The target is a biotin/lipoyl-binding protein from a Thermoanaerobaculia bacterium: MELIARLGERIEKVSIERDGDLYRVRVGERLHEVDARSLGPFVRSLRVDGESHELSVFRHGERGWSVGWAGRTGEVEILDPLEHLAEEAHGAGATRGKSLVRAYMPGRVVSVSVAEGDAVEAGAPLVVLEAMKMQNEIQSERAGTVVRVHVAPGQAVEGGDPLVELE

The starting binder is a 115-residue nanobody: QVQLVESGGGLVQAGGSLRLSCAASGFSLKYYDAYWYRQAPGKEREWVAAISDGGDRTEYADSVKGRFTISRDNAKNTVYLQMNSLKPEDTAVYYCYVFRYAEYWGQGTQVTVSA

Predicted complex (target, then binder):
Amino acid sequence: MELIARLGERIEKVSIERDGDLYRVRVGERLHEVDARSLGPFVRSLRVDGESHELSVFRHGERGWSVGWAGRTGEVEILDPLEHLAEEAHGAGATRGKSLVRAYMPGRVVSVSVAEGDAVEAGAPLVVLEAMKMQNEIQSERAGTVVRVHVAPGQAVEGGDPLVELE
Amino acid sequence: QVQLVESGGGLVQAGGSLRLSCAASGFSLKYYDAYWYRQAPGKEREWVAAISDGGDRTEYADSVKGRFTISRDNAKNTVYLQMNSLKPEDTAVYYCYVFRYAEYWGQGTQVTVSA
């Protein structure tokens, strides 16, 4: 099975084959052996080349996955190769001067790392959400200035709720 | 051919109850975690409830806790969503979703809650 994984601007071709109880996963040029187990609806235990990792995973939107591990979060889009080719043929959309960072999953705000007026870099922590008993850090995808903070510590949020607006 | 088929949707008055079913064919549900999602008009599909493959762990979105109950009957290859104390904001297309070795989505069933 072939897939395209998109992590921000990074694009990886992923090939997955099942061999008995193991998966052989090729990411770009690298080959990995993976044993995957469910520890619950939102938690997976992966052994990748003999190293164990516990992940939170949350499926959202058309093709999105929120992944938490090691106290961090990441967003991954999974596409089939034809969807990826079709999107490349249509080109990139125009960039606007501001962005709105939204919750990708339901949860509760644990902390807010920014205030209105703050300058942030790409990767800067913005908000920590607790979801499925795991804390996930939501980071800025780009540099900018914080225009508004829509949430406070302790606040419940749903997927798509505004968190932080950048300009 | 692998399929998930939802049923049990319909029109109900606020405060009422519905029970949704999700029947799998072409594969065994007992190996899959199961989930209910819903999509209201003009909104993104949102998660509602989840149940582990063995049925021993359940999770719910805050908006439905205490009102909805997910369950499964692996012998019948079926997942259920009991929806009580329904509100107009629960109006949506409800989707069955399963995930472990692969992911599968049902076609959805409409639930409409009138005031």

The site spans target strands and loops, where P41, F42, F58 and W65 offer nonpolar surface among the arginines R18, R44 and R59. The nanobody covers it with its three CDRs and part of its framework. Numbering runs sequentially along each chain and follows no antibody scheme. All structures, and all gains or losses in binding, are computed rather than measured.

## Mutant 1: Y35→T

For binding to the target, Y35→T in CDR1 is predicted to be very harmful. The tyrosine rests against target P41 and hydrogen-bonds to its backbone. The mutant cannot be placed reliably, but threonine is probably too short to do either job.

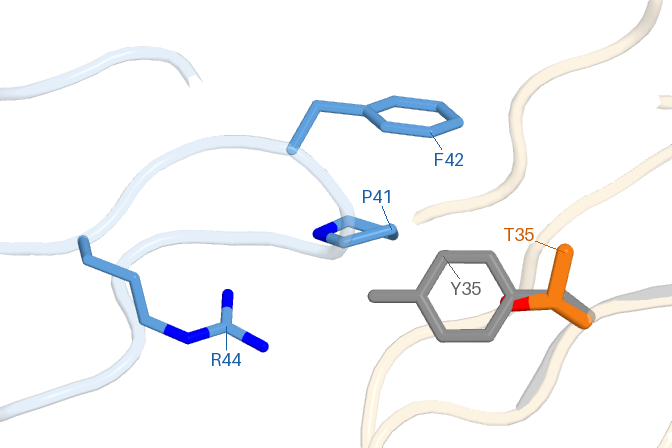
Y35→T overlaid on the earlier pose near target P41, F42 and R44, with the old side chain gray, the new one orange and target residues blue. In every panel, a dashed line is a polar contact in that particular model; only those that persist from model to model count as bonds in the text.

## Mutant 2: D33→E, R57→L, E59→W

If D33→E, R57→L and E59→W go ahead, the running best is expected to remain much the better binder. In CDR1, D33 touches target P41, hydrogen-bonds to S38 and forms a salt bridge with R44. In CDR2, R57 bonds to the backbone of target L39, and E59 lies against target F42. No dependable pose emerges, and the damage cannot be assigned to one mutation.

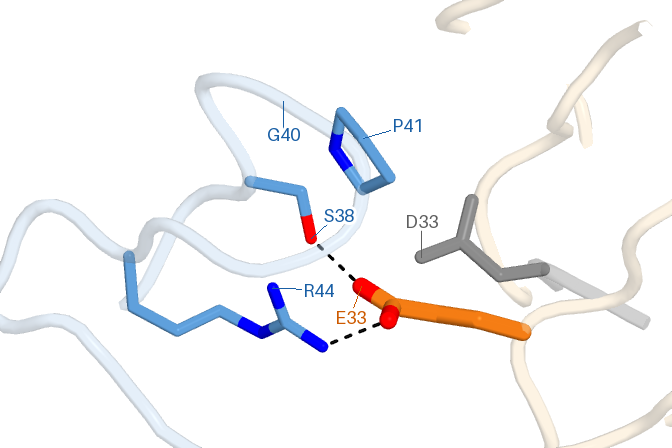
D33→E beside target S38, G40, P41 and R44.

## Mutant 3: Y35→D, R57→S, F99→Y

Swapping in Y35→D, R57→S and F99→Y leaves a far weaker predicted binder, with no trustworthy pose. Y35 and R57 supply hydrogen bonds to the target backbone, which shorter replacements may fail to reach. F99, in CDR3, lies against target R44 and W65. The three effects cannot be separated.

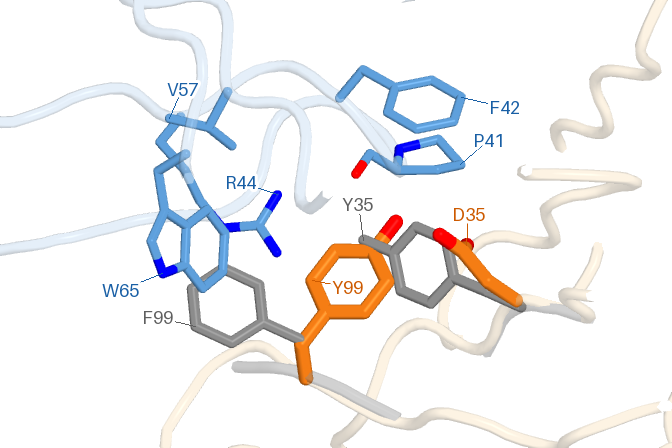
Y35→D and F99→Y overlaid on the earlier pose near target P41, R44 and W65.

## Mutant 4: Y97→R, F99→L

The binder bearing Y97→R and F99→L in CDR3 is modelled as engaging the target far less tightly than the running best does. Y97 leans on target R59, so arginine here could bring like charges together. Leucine removes the ring beside target R44 and W65. Either might hurt, but the mutant's placement is uncertain.

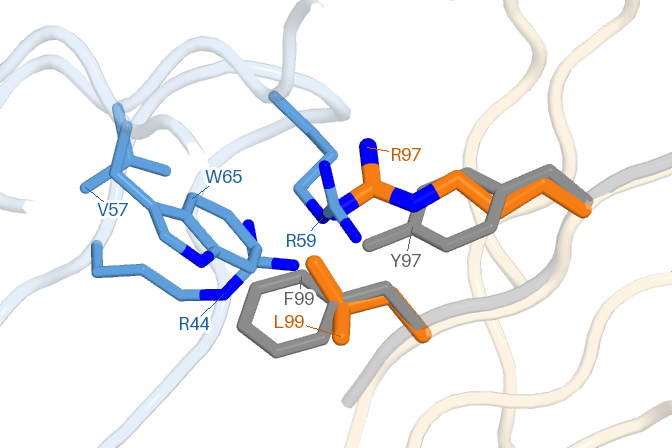
Y97→R and F99→L overlaid on the earlier pose near target R44, R59 and W65.

## Mutant 5: E103→A

E103→A in CDR3 is very harmful to predicted binding. The glutamate forms a salt bridge with target R59, which alanine cannot do. Although no reliable pose is found, this lone mutation suggests that the charge pair is an important anchor.

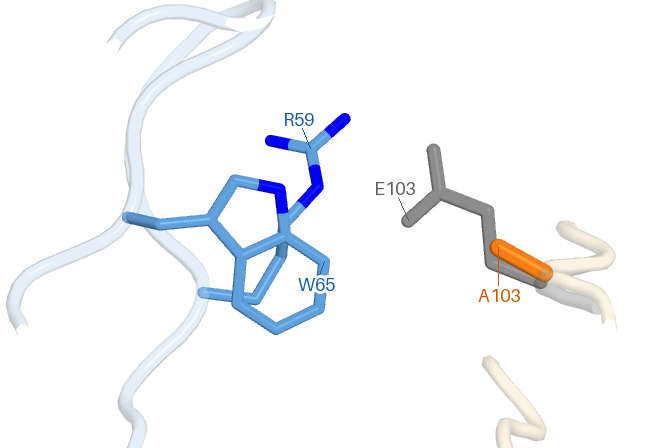
E103→A overlaid on the earlier pose near target R59 and W65.

## Mutant 6: R57→Y

With R57→Y in CDR2, the running best, still the starting design, is predicted to be outperformed. The arginine's hydrogen bond to the backbone of target L39 gives way to contact with target P41 and M132. An aromatic ring plausibly suits these nonpolar side chains better than a flexible cation does. Y57 is carried forward.

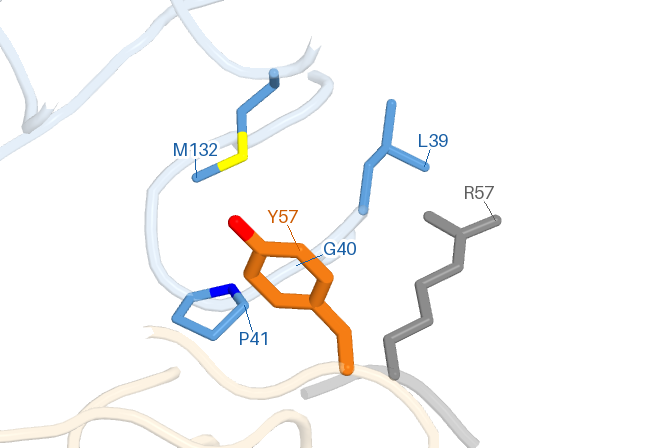
R57→Y beside target L39, P41 and M132.

## Mutant 7: D33→I, S52→W, Y101→K

Swapping in D33→I, S52→W and Y101→K is expected to leave a much weaker binder. Isoleucine cannot reproduce D33's polar bonds to target S38 and R44. Tryptophan may crowd the spot where CDR2's S52 meets target P41, and lysine removes the CDR3 ring touching target Y23. Without a credible pose, these remain possibilities.

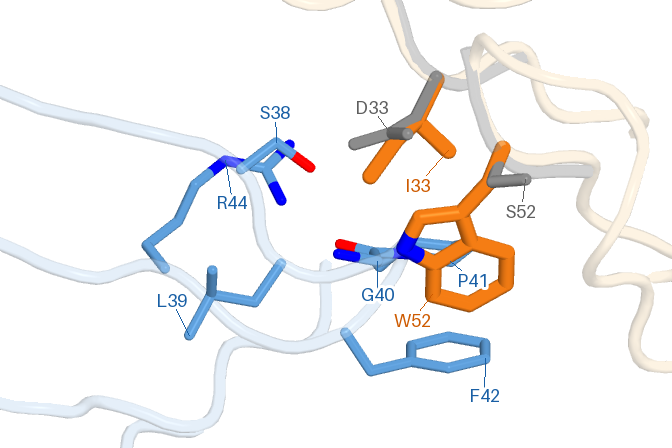
D33→I and S52→W overlaid on the earlier pose near target S38, P41 and R44.

## Mutant 8: D53→S, A102→R

The binder bearing D53→S and A102→R is predicted to engage the target more tightly than the running best does. Position 53, in CDR2, has no lasting target contact before or after. In CDR3, R102 reaches target M1, whereas alanine has no steady partner.

Elsewhere, binder Y35 gains a hydrogen bond to target R44, binder R45 pairs backbones with target G61, and binder E103 settles against target R59. The benefit may be spread across these adjustments, and neither mutation can be credited alone. Both are kept.

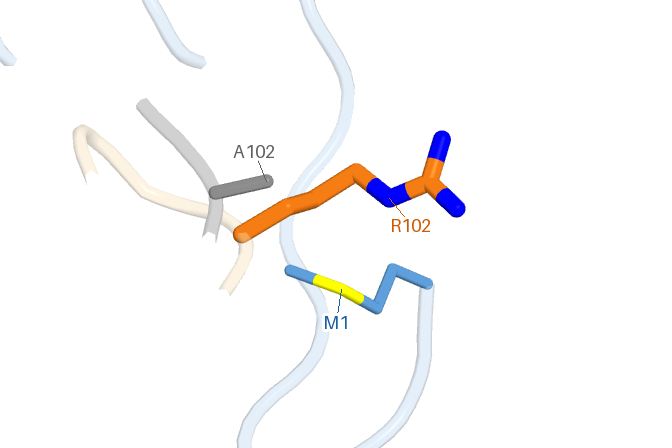
A102→R beside target M1.

## Mutant 9: S28→T, S52→D, F99→Y

For predicted binding, the combination of S28→T, S52→D and F99→Y is beneficial. Position 28 in CDR1 still lacks a steady partner, and position 52 still touches target P41. Y99 preserves the contacts with target R44 and W65 and adds a hydrogen bond to that arginine. This bond is a plausible contributor, though it is not tested alone. All three mutations are kept.

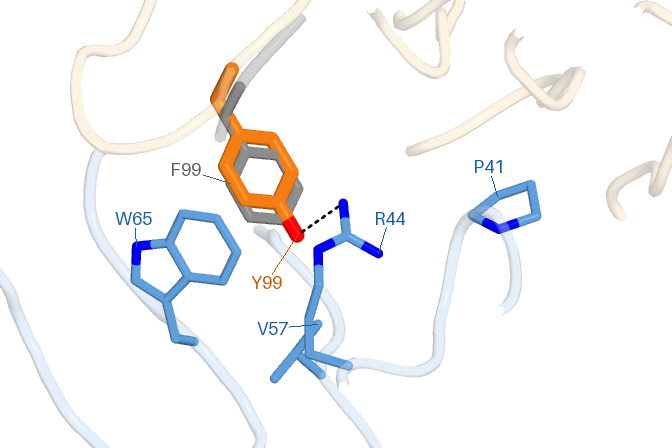
F99→Y beside target P41, R44, V57 and W65.

## Mutant 10: Y99→E, R102→N, E103→G

If Y99→E, R102→N and E103→G go ahead in CDR3, the running best is predicted to stay far ahead. E99 forms a salt bridge with target R44 and touches W65, but loses the ring's packing against the arginine. N102 still meets target M1. G103 gives up both target R59 and W65.

Binder Y101 also loses target M1 and I16. Apparent gains, including a salt bridge from binder R45 to target E62 and the separation of binder R100 from target R18, do not compensate.

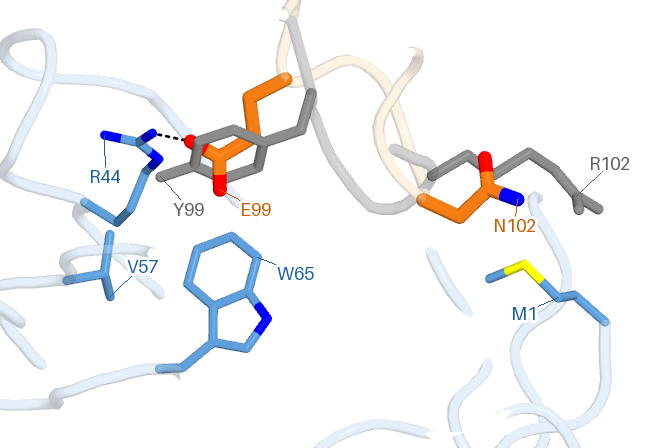
Y99→E and R102→N near target M1, R44 and W65, with the old binder overlaid on the new pose.

## Mutant 11: Y99→E

Swapping in Y99→E alone leaves a far weaker binder in the calculation, with no well-defined pose. The tyrosine offers target R44 and W65 a broad ring as well as a hydrogen bond to the arginine. An opposite charge appears to be a poor substitute for that fit.

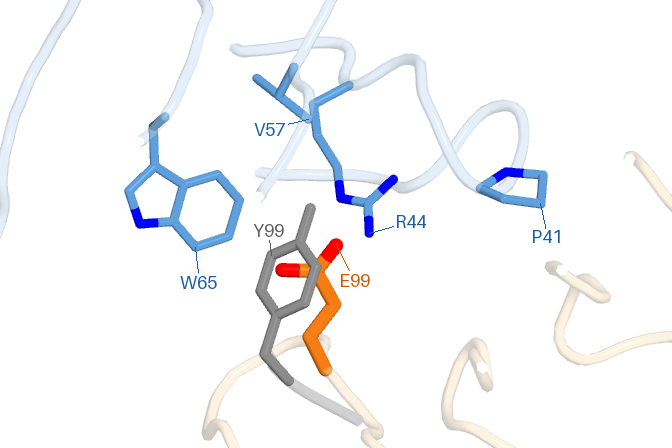
Y99→E overlaid on the earlier pose near target R44, V57 and W65.

## Mutant 12: R100→D

The binder bearing R100→D in CDR3 is computed to hold the target more tightly than the running best does. R100 sits close to target R18, positive against positive. Aspartate turns that likely repulsion into a salt bridge, which probably explains the gain. D100 is carried forward.

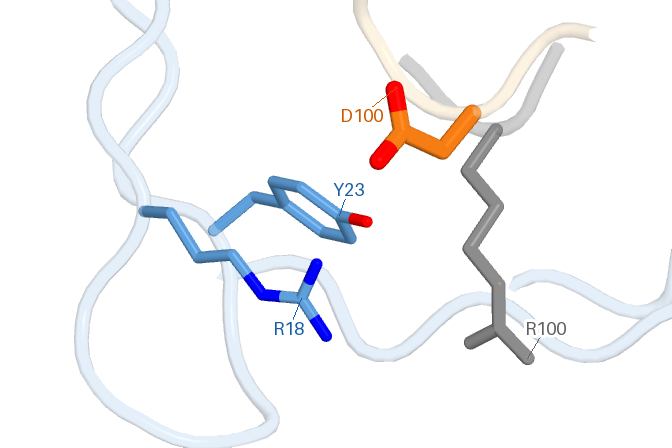
R100→D near target R18 and Y23, with the old binder overlaid on the new pose.

## Mutant 13: Y99→P

For binding to the target, Y99→P is predicted to be harmful. Proline only grazes target R44, losing the hydrogen bond and the contact with target W65. Binder E103 also slips away from that tryptophan. As with glutamate, the result suggests that this position needs a ring with a broad, flat face.

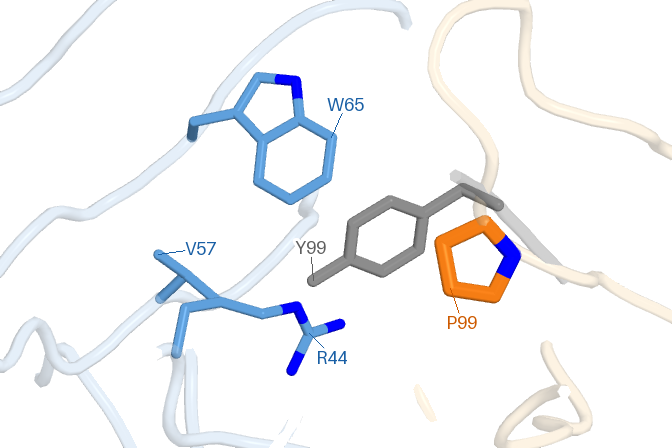
Y99→P beside target R44, V57 and W65.

## Mutant 14: Y35→L, A50→L, Y57→P

If Y35→L, A50→L and Y57→P go ahead, the running best is expected to remain far stronger. All three original residues touch target P41. L35 cannot make the tyrosine's hydrogen bonds, L50 in CDR2 may be too bulky against target P41 and F42, and P57 removes the ring that reaches target M132. The pose is unresolved, so no single cause stands out.

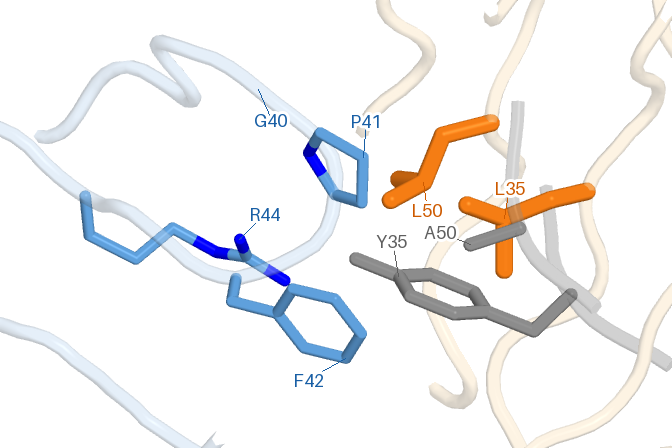
Y35→L and A50→L beside target P41, F42 and R44.

## Mutant 15: A50→E, Y57→R, Y101→L

Swapping in A50→E, Y57→R and Y101→L gives a much weaker predicted binder that cannot be placed with confidence. E50 would put a charge against nonpolar target P41 and F42, and R57 reverses an earlier gain. L101 replaces a ring that spans target M1, I16, R18 and Y23. Each could contribute.

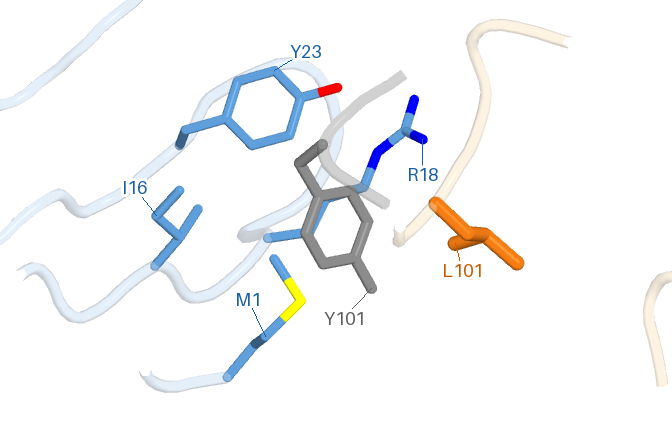
Y101→L overlaid on the earlier pose near target M1, I16, R18 and Y23.

## Mutant 16: A50→S, Y101→F

The binder bearing A50→S and Y101→F is modelled as engaging the target less tightly than the running best does. S50 keeps target P41 but loses F42, while F101 keeps target M1, I16 and Y23 but loses R18. Binder Y57 and Y99 also lose their packing against target P41 and R44, respectively. Adding one hydroxyl and removing another seems to loosen the wider fit, though their shares are unknown.

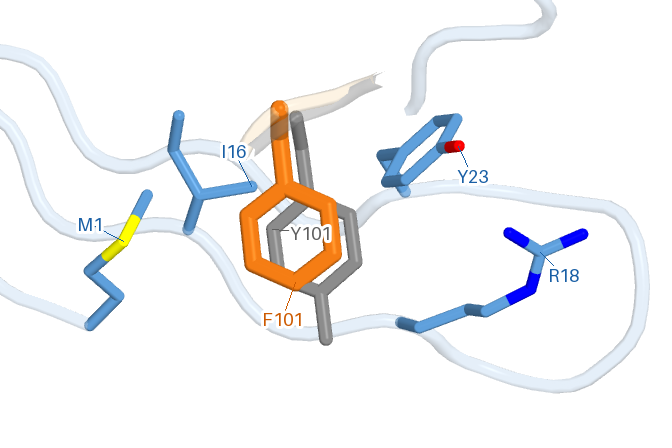
Y101→F beside target M1, I16, R18 and Y23.

## The resulting design

The overall best is mutant 12, predicted to bind far better than the start. It carries S28→T, S52→D, D53→S, R57→Y, F99→Y, R100→D and A102→R.

Its sequence is: QVQLVESGGGLVQAGGSLRLSCAASGFTLKYYDAYWYRQAPGKEREWVAAIDSGGDYTEYADSVKGRFTISRDNAKNTVYLQMNSLKPEDTAVYYCYVYDYREYWGQGTQVTVSA

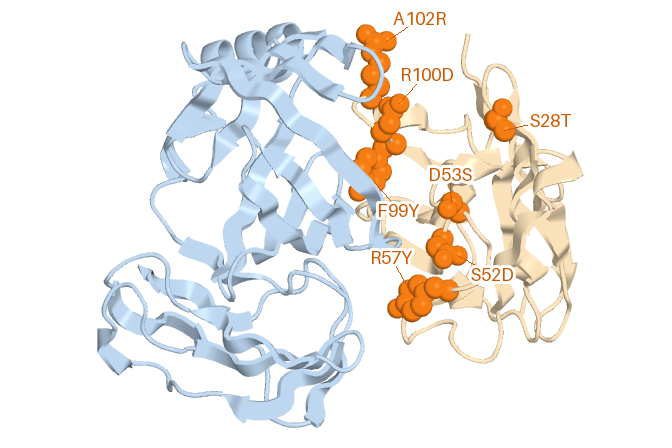
The whole final complex, with the target pale blue, the binder pale orange and side chains that differ from the start as orange spheres.

Around target P41 and F42, the predictions favor close packing from binder Y35, a small nonpolar A50 and an aromatic Y57, which also reaches target M132. Framework W47 covers target F42, F58 and P106, while framework Y37 and W105 join Y97 around target R59. These framework residues are never varied.

The predictions also favor an acidic partner for each of three target arginines: binder D33 for R44, D100 for R18 and E103 for R59. Single mutations support the last two pairings. Binder position 99 is better served by an aromatic ring, with tyrosine lying against target R44 and W65, and the best design keeps another tyrosine at 101 against target M1, I16, R18 and Y23.

The changes to avoid, as predicted, are shortening binder Y35, removing the acid at 103, placing a positive charge at 100 and replacing the aromatic ring at 99, even with a complementary charge. Bulk or polarity at binder position 50 also looks unfavorable, though that evidence comes only from combined mutations.